Researcher: A leucine on one helix of the target, a thioesterase from Minwuia, lies beside a phenylalanine from another, making an oily patch under a nanobody's binding loops.

The target sequence is MVRAEQCDHFGHMNVQFYDAALSDAFLHMLSLIGLGPAVVKQRRLGLAAVSMELKFRRELRPGDLYMVETGFLEVTERQVHTAHRMTRLTDGVLALNAHSLGFPFDLEARKRTIMPDDILAAARTFVAPKEAFGL

The starting nanobody, numbered sequentially, is QVQLVESGGGLVQAGGSLRLSCAASGFTYRIIVMHWYRQAPGKEREWVAAIGERGDNTHYADSVKGRFTISRDNAKNTVYLQMNSLKPEDTAVYYCNVIALDRFGDPDQYWGQGTQVTVSA

Predicted complex (target, then binder):
Amino acid sequence: MVRAEQCDHFGHMNVQFYDAALSDAFLHMLSLIGLGPAVVKQRRLGLAAVSMELKFRRELRPGDLYMVETGFLEVTERQVHTAHRMTRLTDGVLALNAHSLGFPFDLEARKRTIMPDDILAAARTFVAPKEAFGL
Amino acid sequence: QVQLVESGGGLVQAGGSLRLSCAASGFTYRIIVMHWYRQAPGKEREWVAAIGERGDNTHYADSVKGRFTISRDNAKNTVYLQMNSLKPEDTAVYYCNVIALDRFGDPDQYWGQGTQVTVSA
Repeated sequence: MVRAEQCDHFGHMNVQFYDAALSDAFLHMLSLIGLGPAVVKQRRLGLAAVSMELKFRRELRPGDLYMVETGFLEVTERQVHTAHRMTRLTDGVLALNAHSLGFPFDLEARKRTIMPDDILAAARTFVAPKEAFGL
Repeated sequence: QVQLVESGGGLVQAGGSLRLSCAASGFTYRIIVMHWYRQAPGKEREWVAAIGERGDNTHYADSVKGRFTISRDNAKNTVYLQMNSLKPEDTAVYYCNVIALDRFGDPDQYWGQGTQVTVSA
């Protein structure tokens, strides 16, 4: 639900709150591919973002309910191309879509690394065409 | 009360076949990704194969590609590993792993206890 304090002076949802919703969806996706919080700590492996592009389609207002769908456009051992679709639930309209580039990151060495085969295989089961995200 | 039980292991001659099963019980919500891993004595655990929720999205380690086939029966919550053209190098304890949603809709990871596969020369 969109709250009044999440909105700008025009009564529309601030960019920063869209980013928070997408970040939460991404963390959920990490758990689905086997990089839940305990595993990230144990394996010292994360996915670091390089860039993100957001496309605003419709405004969200106080009281609007929304859903975020997250998946991948492409996954390789060296990078991930993540996509998101935000839908206003009251009428099913596309509020926002987004995509981002990231890479597997060694949390101890603090640098890029190679995606382990098991994580890569799990991530590949969530690859979908860009049309699934309204892109 | 989530439980994963592997079966179908045993002793087989090189060139032979085995079919492993992993029956999942106590899951009230969706099983999302299923894996097979293996661990030979004195070696680190090695990923073998993965299958997505719908069963048509399969991936294999290079060492088993073309010889092993992963499949799943969602009605029985069971994953299978058909192992053909077995080699002594395939000797290991084979483990089932699933990622499933818990009762709150959060993903969590579950392991079986393993089944022994021994391939004689």

How do they meet?

Modeller: That patch is the target's L32 and F126. The binder's I32 rests on both, V33 on A122 and F126, and I99 and P107 on L32. Along the target helix from D117 to F126 lie the binder's H35, Y37, W47, N57 and H59, with Y37 hydrogen-bonded to D118. Every complex here is modelled and every binding outcome predicted, with nothing measured.

Researcher: Is A50E/I99K a favourable change for binding?

Modeller: No, it is predicted to be strongly unfavourable. The binder's A50 only grazes target A121, while I99 lies against target L32. The variant has no reliable pose, so new contacts are unknown. Either charge could be costly if shielded from water.

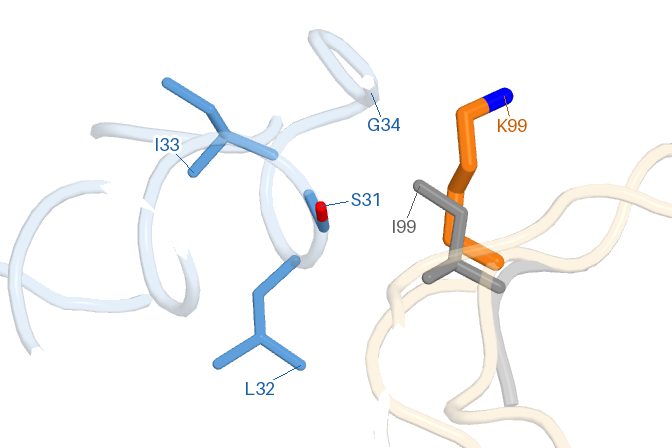
I99K near target S31 to G34, laid onto the earlier pose, with the old side chain gray, the new one orange and target residues blue. Here and below, any dashes link polar atoms that lie close in one sampled model; a bond that most other predictions lack is treated as absent in the text.

Researcher: Does N57A/L101I/G105K make the association less stable?

Modeller: No, predicted stability is about the same. The binder's A57 keeps touching target T125 but loses asparagine's hydrogen bond to the R124 backbone. I101 sits more closely on target L32, and K105 finds no lasting partner. The bond may be dispensable, or offset by that packing.

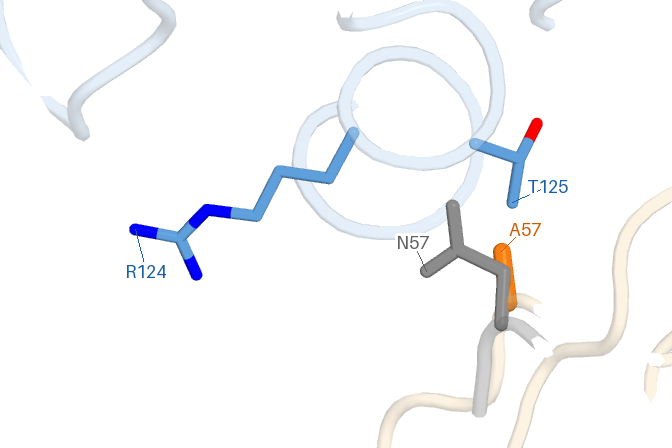
N57A beside target R124 and T125.

Researcher: Compared with the running best, does I32Y/A50M/G52Y improve binding?

Modeller: No, predicted binding declines sharply, and the pose becomes uncertain. All three replacements add bulk, facing target L32 and F126, A121, and T125 respectively. Crowding is plausible, though I cannot single out a culprit.

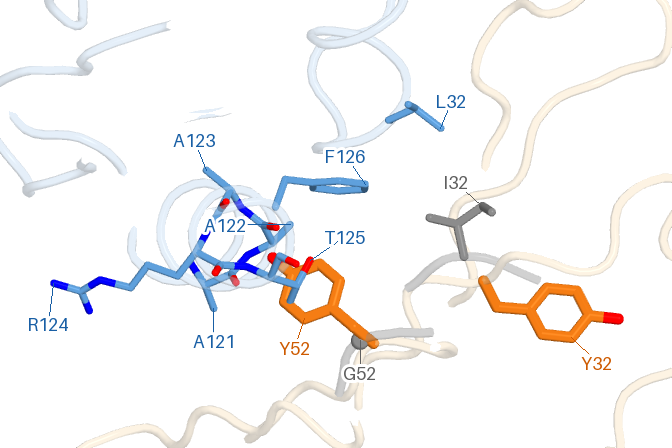
I32Y and G52Y near target L32 and A121 to F126, laid onto the earlier pose.

Researcher: Could V33E/G105K/D106N cost the binder some of its grip?

Modeller: Yes, the modelled grip loosens greatly, leaving no dependable pose. The binder's G105 and D106 only brush target H28, and G105K appeared in a tolerated variant. I suspect V33E, which puts a carboxylate against the nonpolar target A122 and F126.

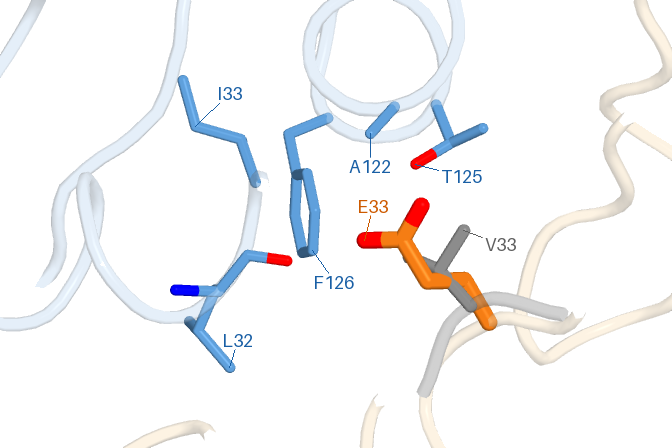
V33E near target L32, A122 and F126, laid onto the earlier pose.

Researcher: Evaluate the effect of I32D/A50Y/I99V on affinity.

Modeller: Predicted affinity decreases steeply. The binder docks differently: its D32 forms a salt bridge with target K111, Y50 hydrogen-bonds to target D106 and lies against it and E108, and V99 skims target T113 and I114. An aspartate probably suits the original oily patch poorly, and the new polar contacts do not appear to compensate.

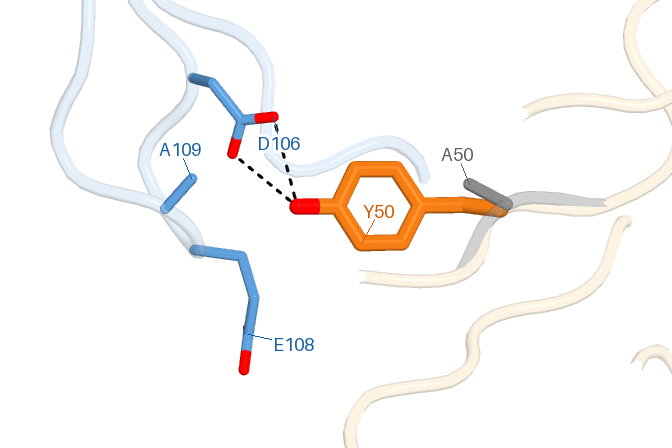
A50Y near target D106, E108 and A109, with the old binder laid onto the new pose.

Researcher: Is H35R/N57S a favourable change?

Modeller: No, the prediction is very unfavourable, with no trustworthy pose. The binder's H35 rests on target D118, so arginine looks like a natural charge partner, but it may be too long for the space. Since position 57 has already taken alanine in a neutral variant, H35R is the likelier cause.

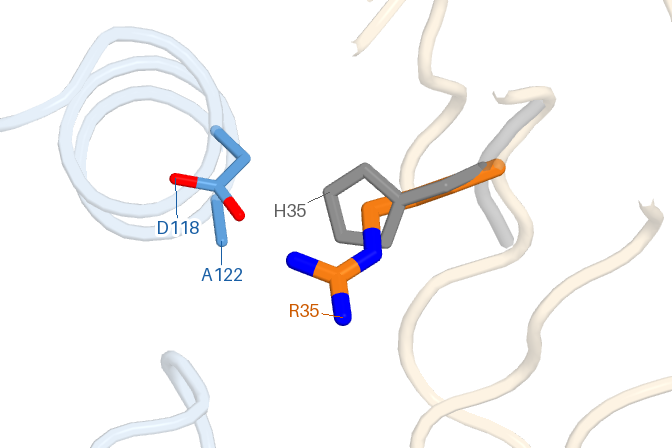
H35R near target D118 and A122, laid onto the earlier pose.

Researcher: Does V33P/Q109L make the association less stable?

Modeller: Yes, it is predicted to be much less stable, and the docking is unreliable. The binder's Q109 makes only glancing contact with target G34 and V39, whereas V33 nestles against A122 and F126. Proline removes a backbone NH and might distort the strand there.

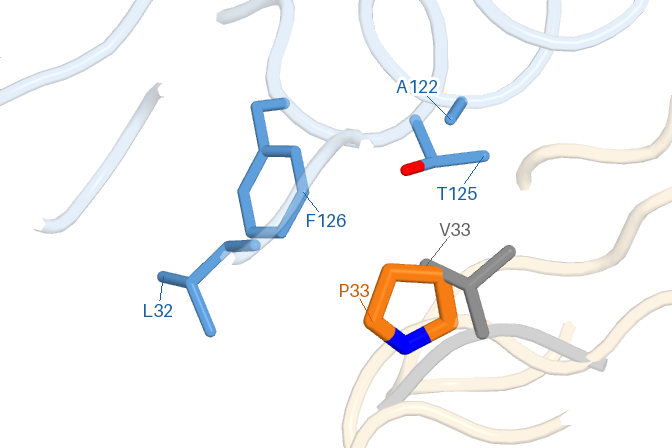
V33P with target L32, A122, T125 and F126.

Researcher: Does I32W/H35R/H59K bind better than the running best?

Modeller: No, computed binding declines severely, without a credible pose. The variant puts a large ring at the target's L32 and F126, repeats arginine opposite D118, and replaces the histidine lying on A121 and R124. Lysine might be repelled by that target arginine, but the effects cannot be separated.

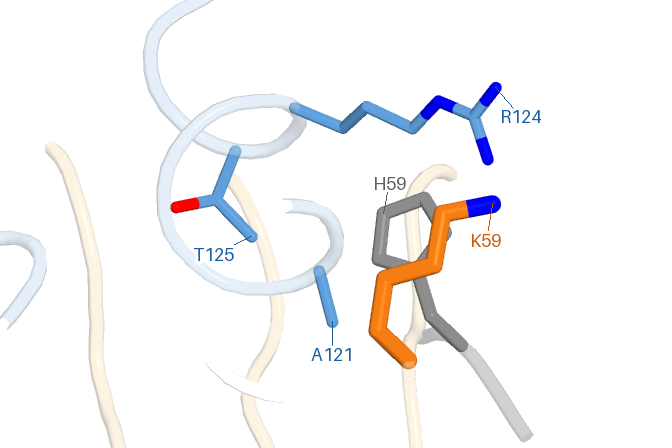
H59K with target A121, R124 and T125.

Researcher: Could I51T/N57G/P107W cost some grip?

Modeller: Yes, the predicted grip loosens a great deal. The binder's W107 covers target S31 and L32 as proline did, and T51 still grazes T125. G57, however, gives up the bond to target R124 and most contact with T125, while H35 comes off D118. Glycine and the loss of proline may also make the loops floppier.

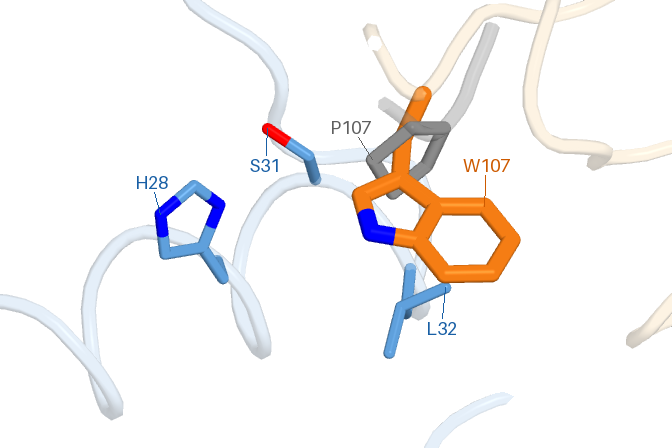
P107W with target H28, S31 and L32.

Researcher: Evaluate the effect of N57D/I99K/G105K on affinity.

Modeller: There is no discernible effect on predicted affinity. The binder's D57 stays on target T125 without the R124 bond, and K105 has no steady partner. K99 lies on target L32, presumably through its hydrocarbon stem, and L101 joins it as P107 withdraws from S31 and L32. Lysine can evidently fit at 99, which casts suspicion on A50E in the first variant.

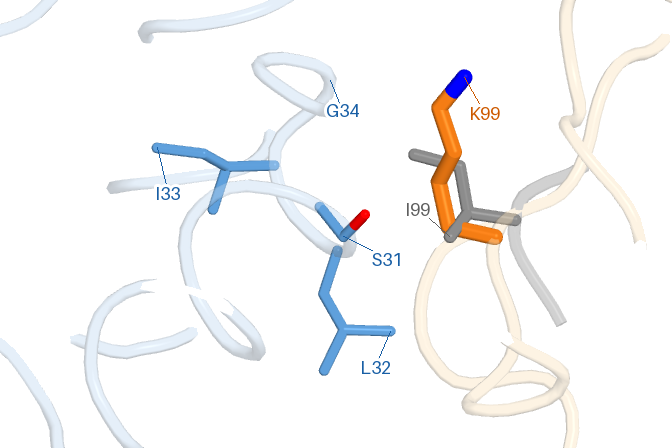
I99K beside target S31 to G34.

Researcher: Is I32F/H35I/I51N favourable?

Modeller: No, it is computed to be highly unfavourable, and no pose is convincing. Another ring faces target L32 and F126, and a nonpolar isoleucine faces the charged D118. The binder's I51 hardly reaches target T125, but this position usually points into a nanobody's core, where asparagine could unsettle CDR2.

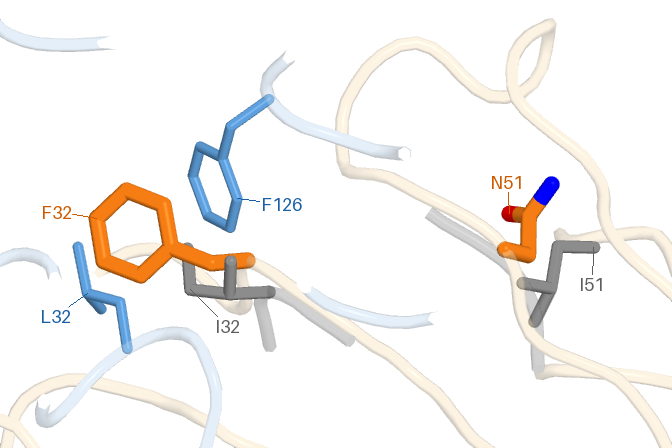
I32F and I51N with target L32 and F126.

Researcher: Does I32L/F104Y/Q109G make the association less stable?

Modeller: Yes, the modelled association is less stable. The binder's new leucine keeps contact with target L32 but loses F126. Position 104 has no steady contact either way, and G109 drops the light touch on target G34 and V39. Reaching both sides of the oily patch may matter more than simply being hydrophobic.

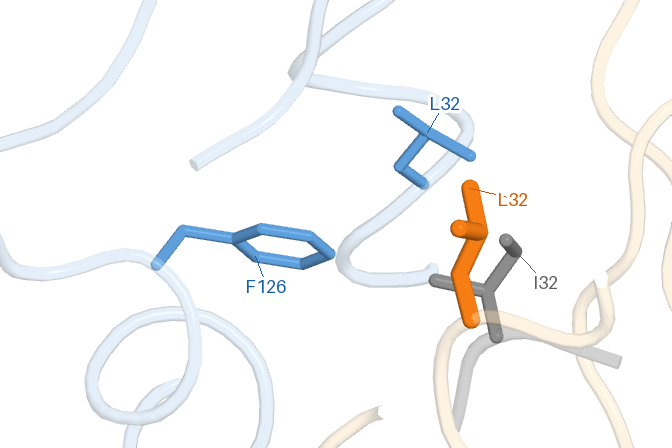
I32L with target L32 and F126.

Researcher: Does V33S/A50V/G52S improve on the running best?

Modeller: No, predicted binding is on a par. The binder's S33 leaves target A122 and F126 and just brushes L32, while V50 settles on A121 and S52 on T125. Q109 gains a hydrogen bond to the target's G34 backbone, but H35 loses D118 and N57 its R124 bond. Modest growth at 50 and 52 may repay the losses.

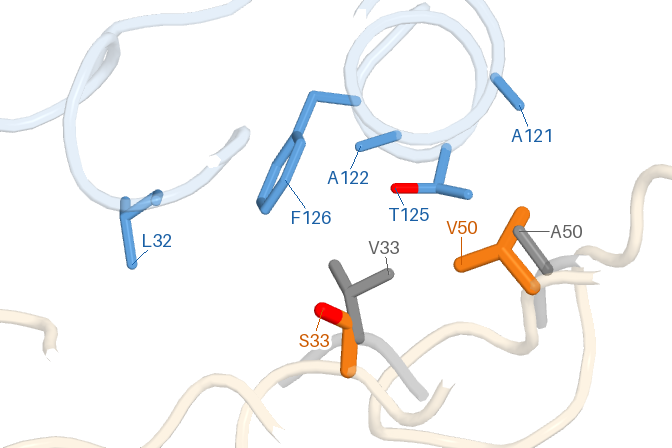
V33S and A50V with target L32, A121, A122, T125 and F126.

Researcher: Could N57S/I99Y/P107L cost some grip?

Modeller: Yes, the computed grip loosens markedly. The binder's S57 holds target T125 without the R124 bond. Y99 shifts from target L32 to G34, and L107 keeps S31 but loses L32. CDR3 thus uncovers part of the target leucine with no new contact there, a plausible cause.

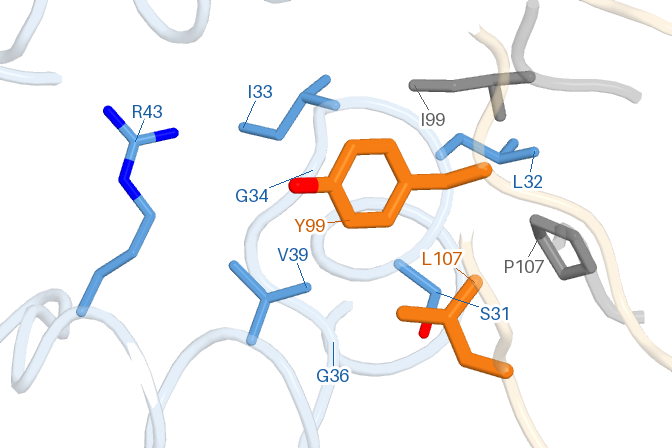
I99Y and P107L with target S31 to G34, G36, V39 and R43.

Researcher: Evaluate the effect of I51S/P107L on affinity.

Modeller: Predicted affinity decreases heavily, and the pose is undetermined. Serine could leave a cavity beneath the binder's CDR2, while leucine removes the rigid proline over target S31 and L32. Every variant touching either position has fared badly, though never with a lone replacement.

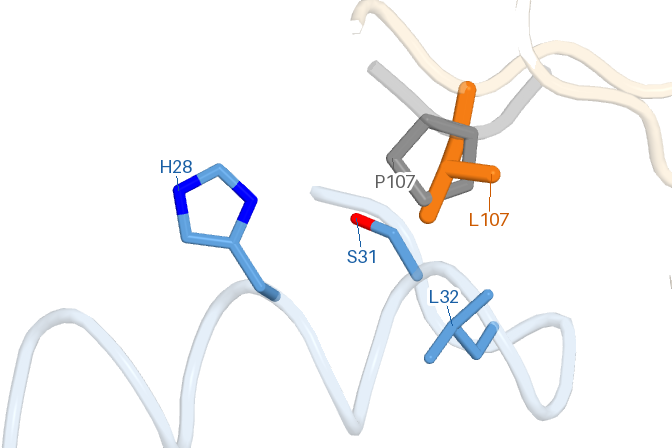
P107L with target H28, S31 and L32.

Researcher: Is I32R/N57S favourable?

Modeller: Yes, it is predicted to be favourable, and both replacements enter the new running best. The binder's R32 rests on target L32 and F126, as isoleucine did, and S57 keeps T125 while losing the R124 bond. Arginine's flexible stem may cover the patch with its charge left in water, which aspartate cannot easily do. The contacts alone do not explain the gain.

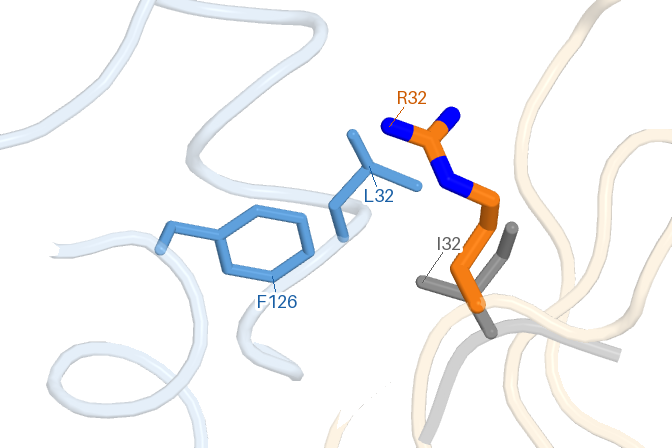
I32R with target L32 and F126.

Researcher: Does I99N/A100Q/G105T make the association less stable?

Modeller: No, it is predicted to become more stable, and all three are carried forward. The binder's N99 moves from target L32 to G34, but Q100, where alanine had no steady contact, takes over L32. T105 has no lasting partner. P107 leaves target H28, S31 and L32, while L101 gains S31, D108 gains G36 and Q109 gains V39. CDR3 seems to reseat across a broader surface while keeping the leucine covered.

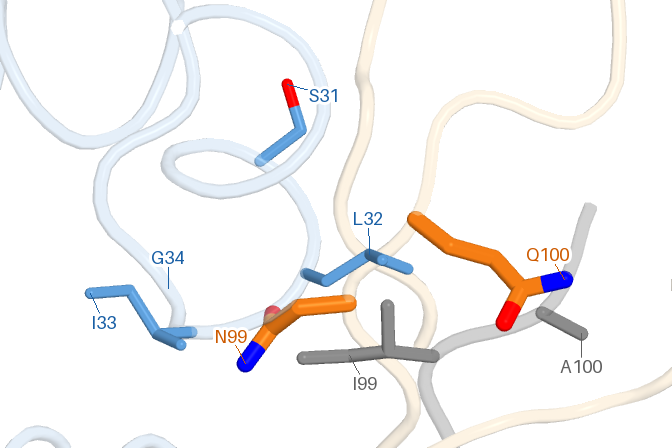
I99N and A100Q beside target S31 to G34.

Researcher: Does R32I/D108E bind better than the running best?

Modeller: No, predicted binding declines. The restored isoleucine still touches target L32 and F126. The binder's E108 keeps target G36 and P37, adds A38, and hydrogen-bonds to the backbone of A38 and V39, as suits a carboxylate at the start of a helix. Yet Q100 comes off target L32. That loss, or the arginine's removal, may outweigh the new bonds.

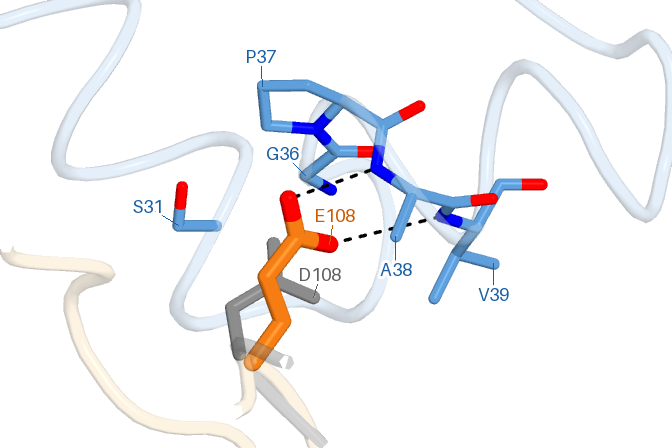
D108E with target S31 and G36 to V39.

Researcher: Which design is best overall, and what does this target want?

Modeller: The best carries I32R/N57S/I99N/A100Q/G105T. It has a confident modelled interface and is predicted to bind far better than the start.

Its sequence is QVQLVESGGGLVQAGGSLRLSCAASGFTYRIRVMHWYRQAPGKEREWVAAIGERGDSTHYADSVKGRFTISRDNAKNTVYLQMNSLKPEDTAVYYCNVNQLDRFTDPDQYWGQGTQVTVSA

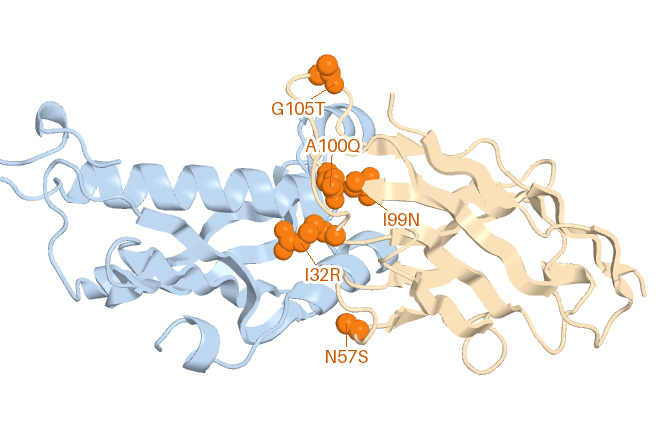
The whole final complex, target pale blue and binder pale orange, with side chains that differ from the start as orange spheres.

The predictions favour covering the target's L32 and F126 with a non-aromatic side chain at binder position 32 that reaches both, here arginine, supported by compact V33 and by Q100. The rest of CDR3 spreads along the adjoining surface, with N99 on target G34, L101 on S31, D108 on G36 and P37, and Q109 on V39.

On the other target helix, the binder's aromatic Y37 bonds to D118, W47 lies across D117, D118 and A121, and H59 meets A121 and R124. Y37 and W47 are never varied, so their importance is inferred from contacts. A small residue such as serine suffices at binder position 57 against target T125, with no need for the backbone bond.

The predictions disfavour variants with rings or aspartate at binder position 32, glutamate or proline at 33, anything larger than valine at 50, or replacements of H35, I51 or P107. Each of these comes with other changes, so the warnings are provisional.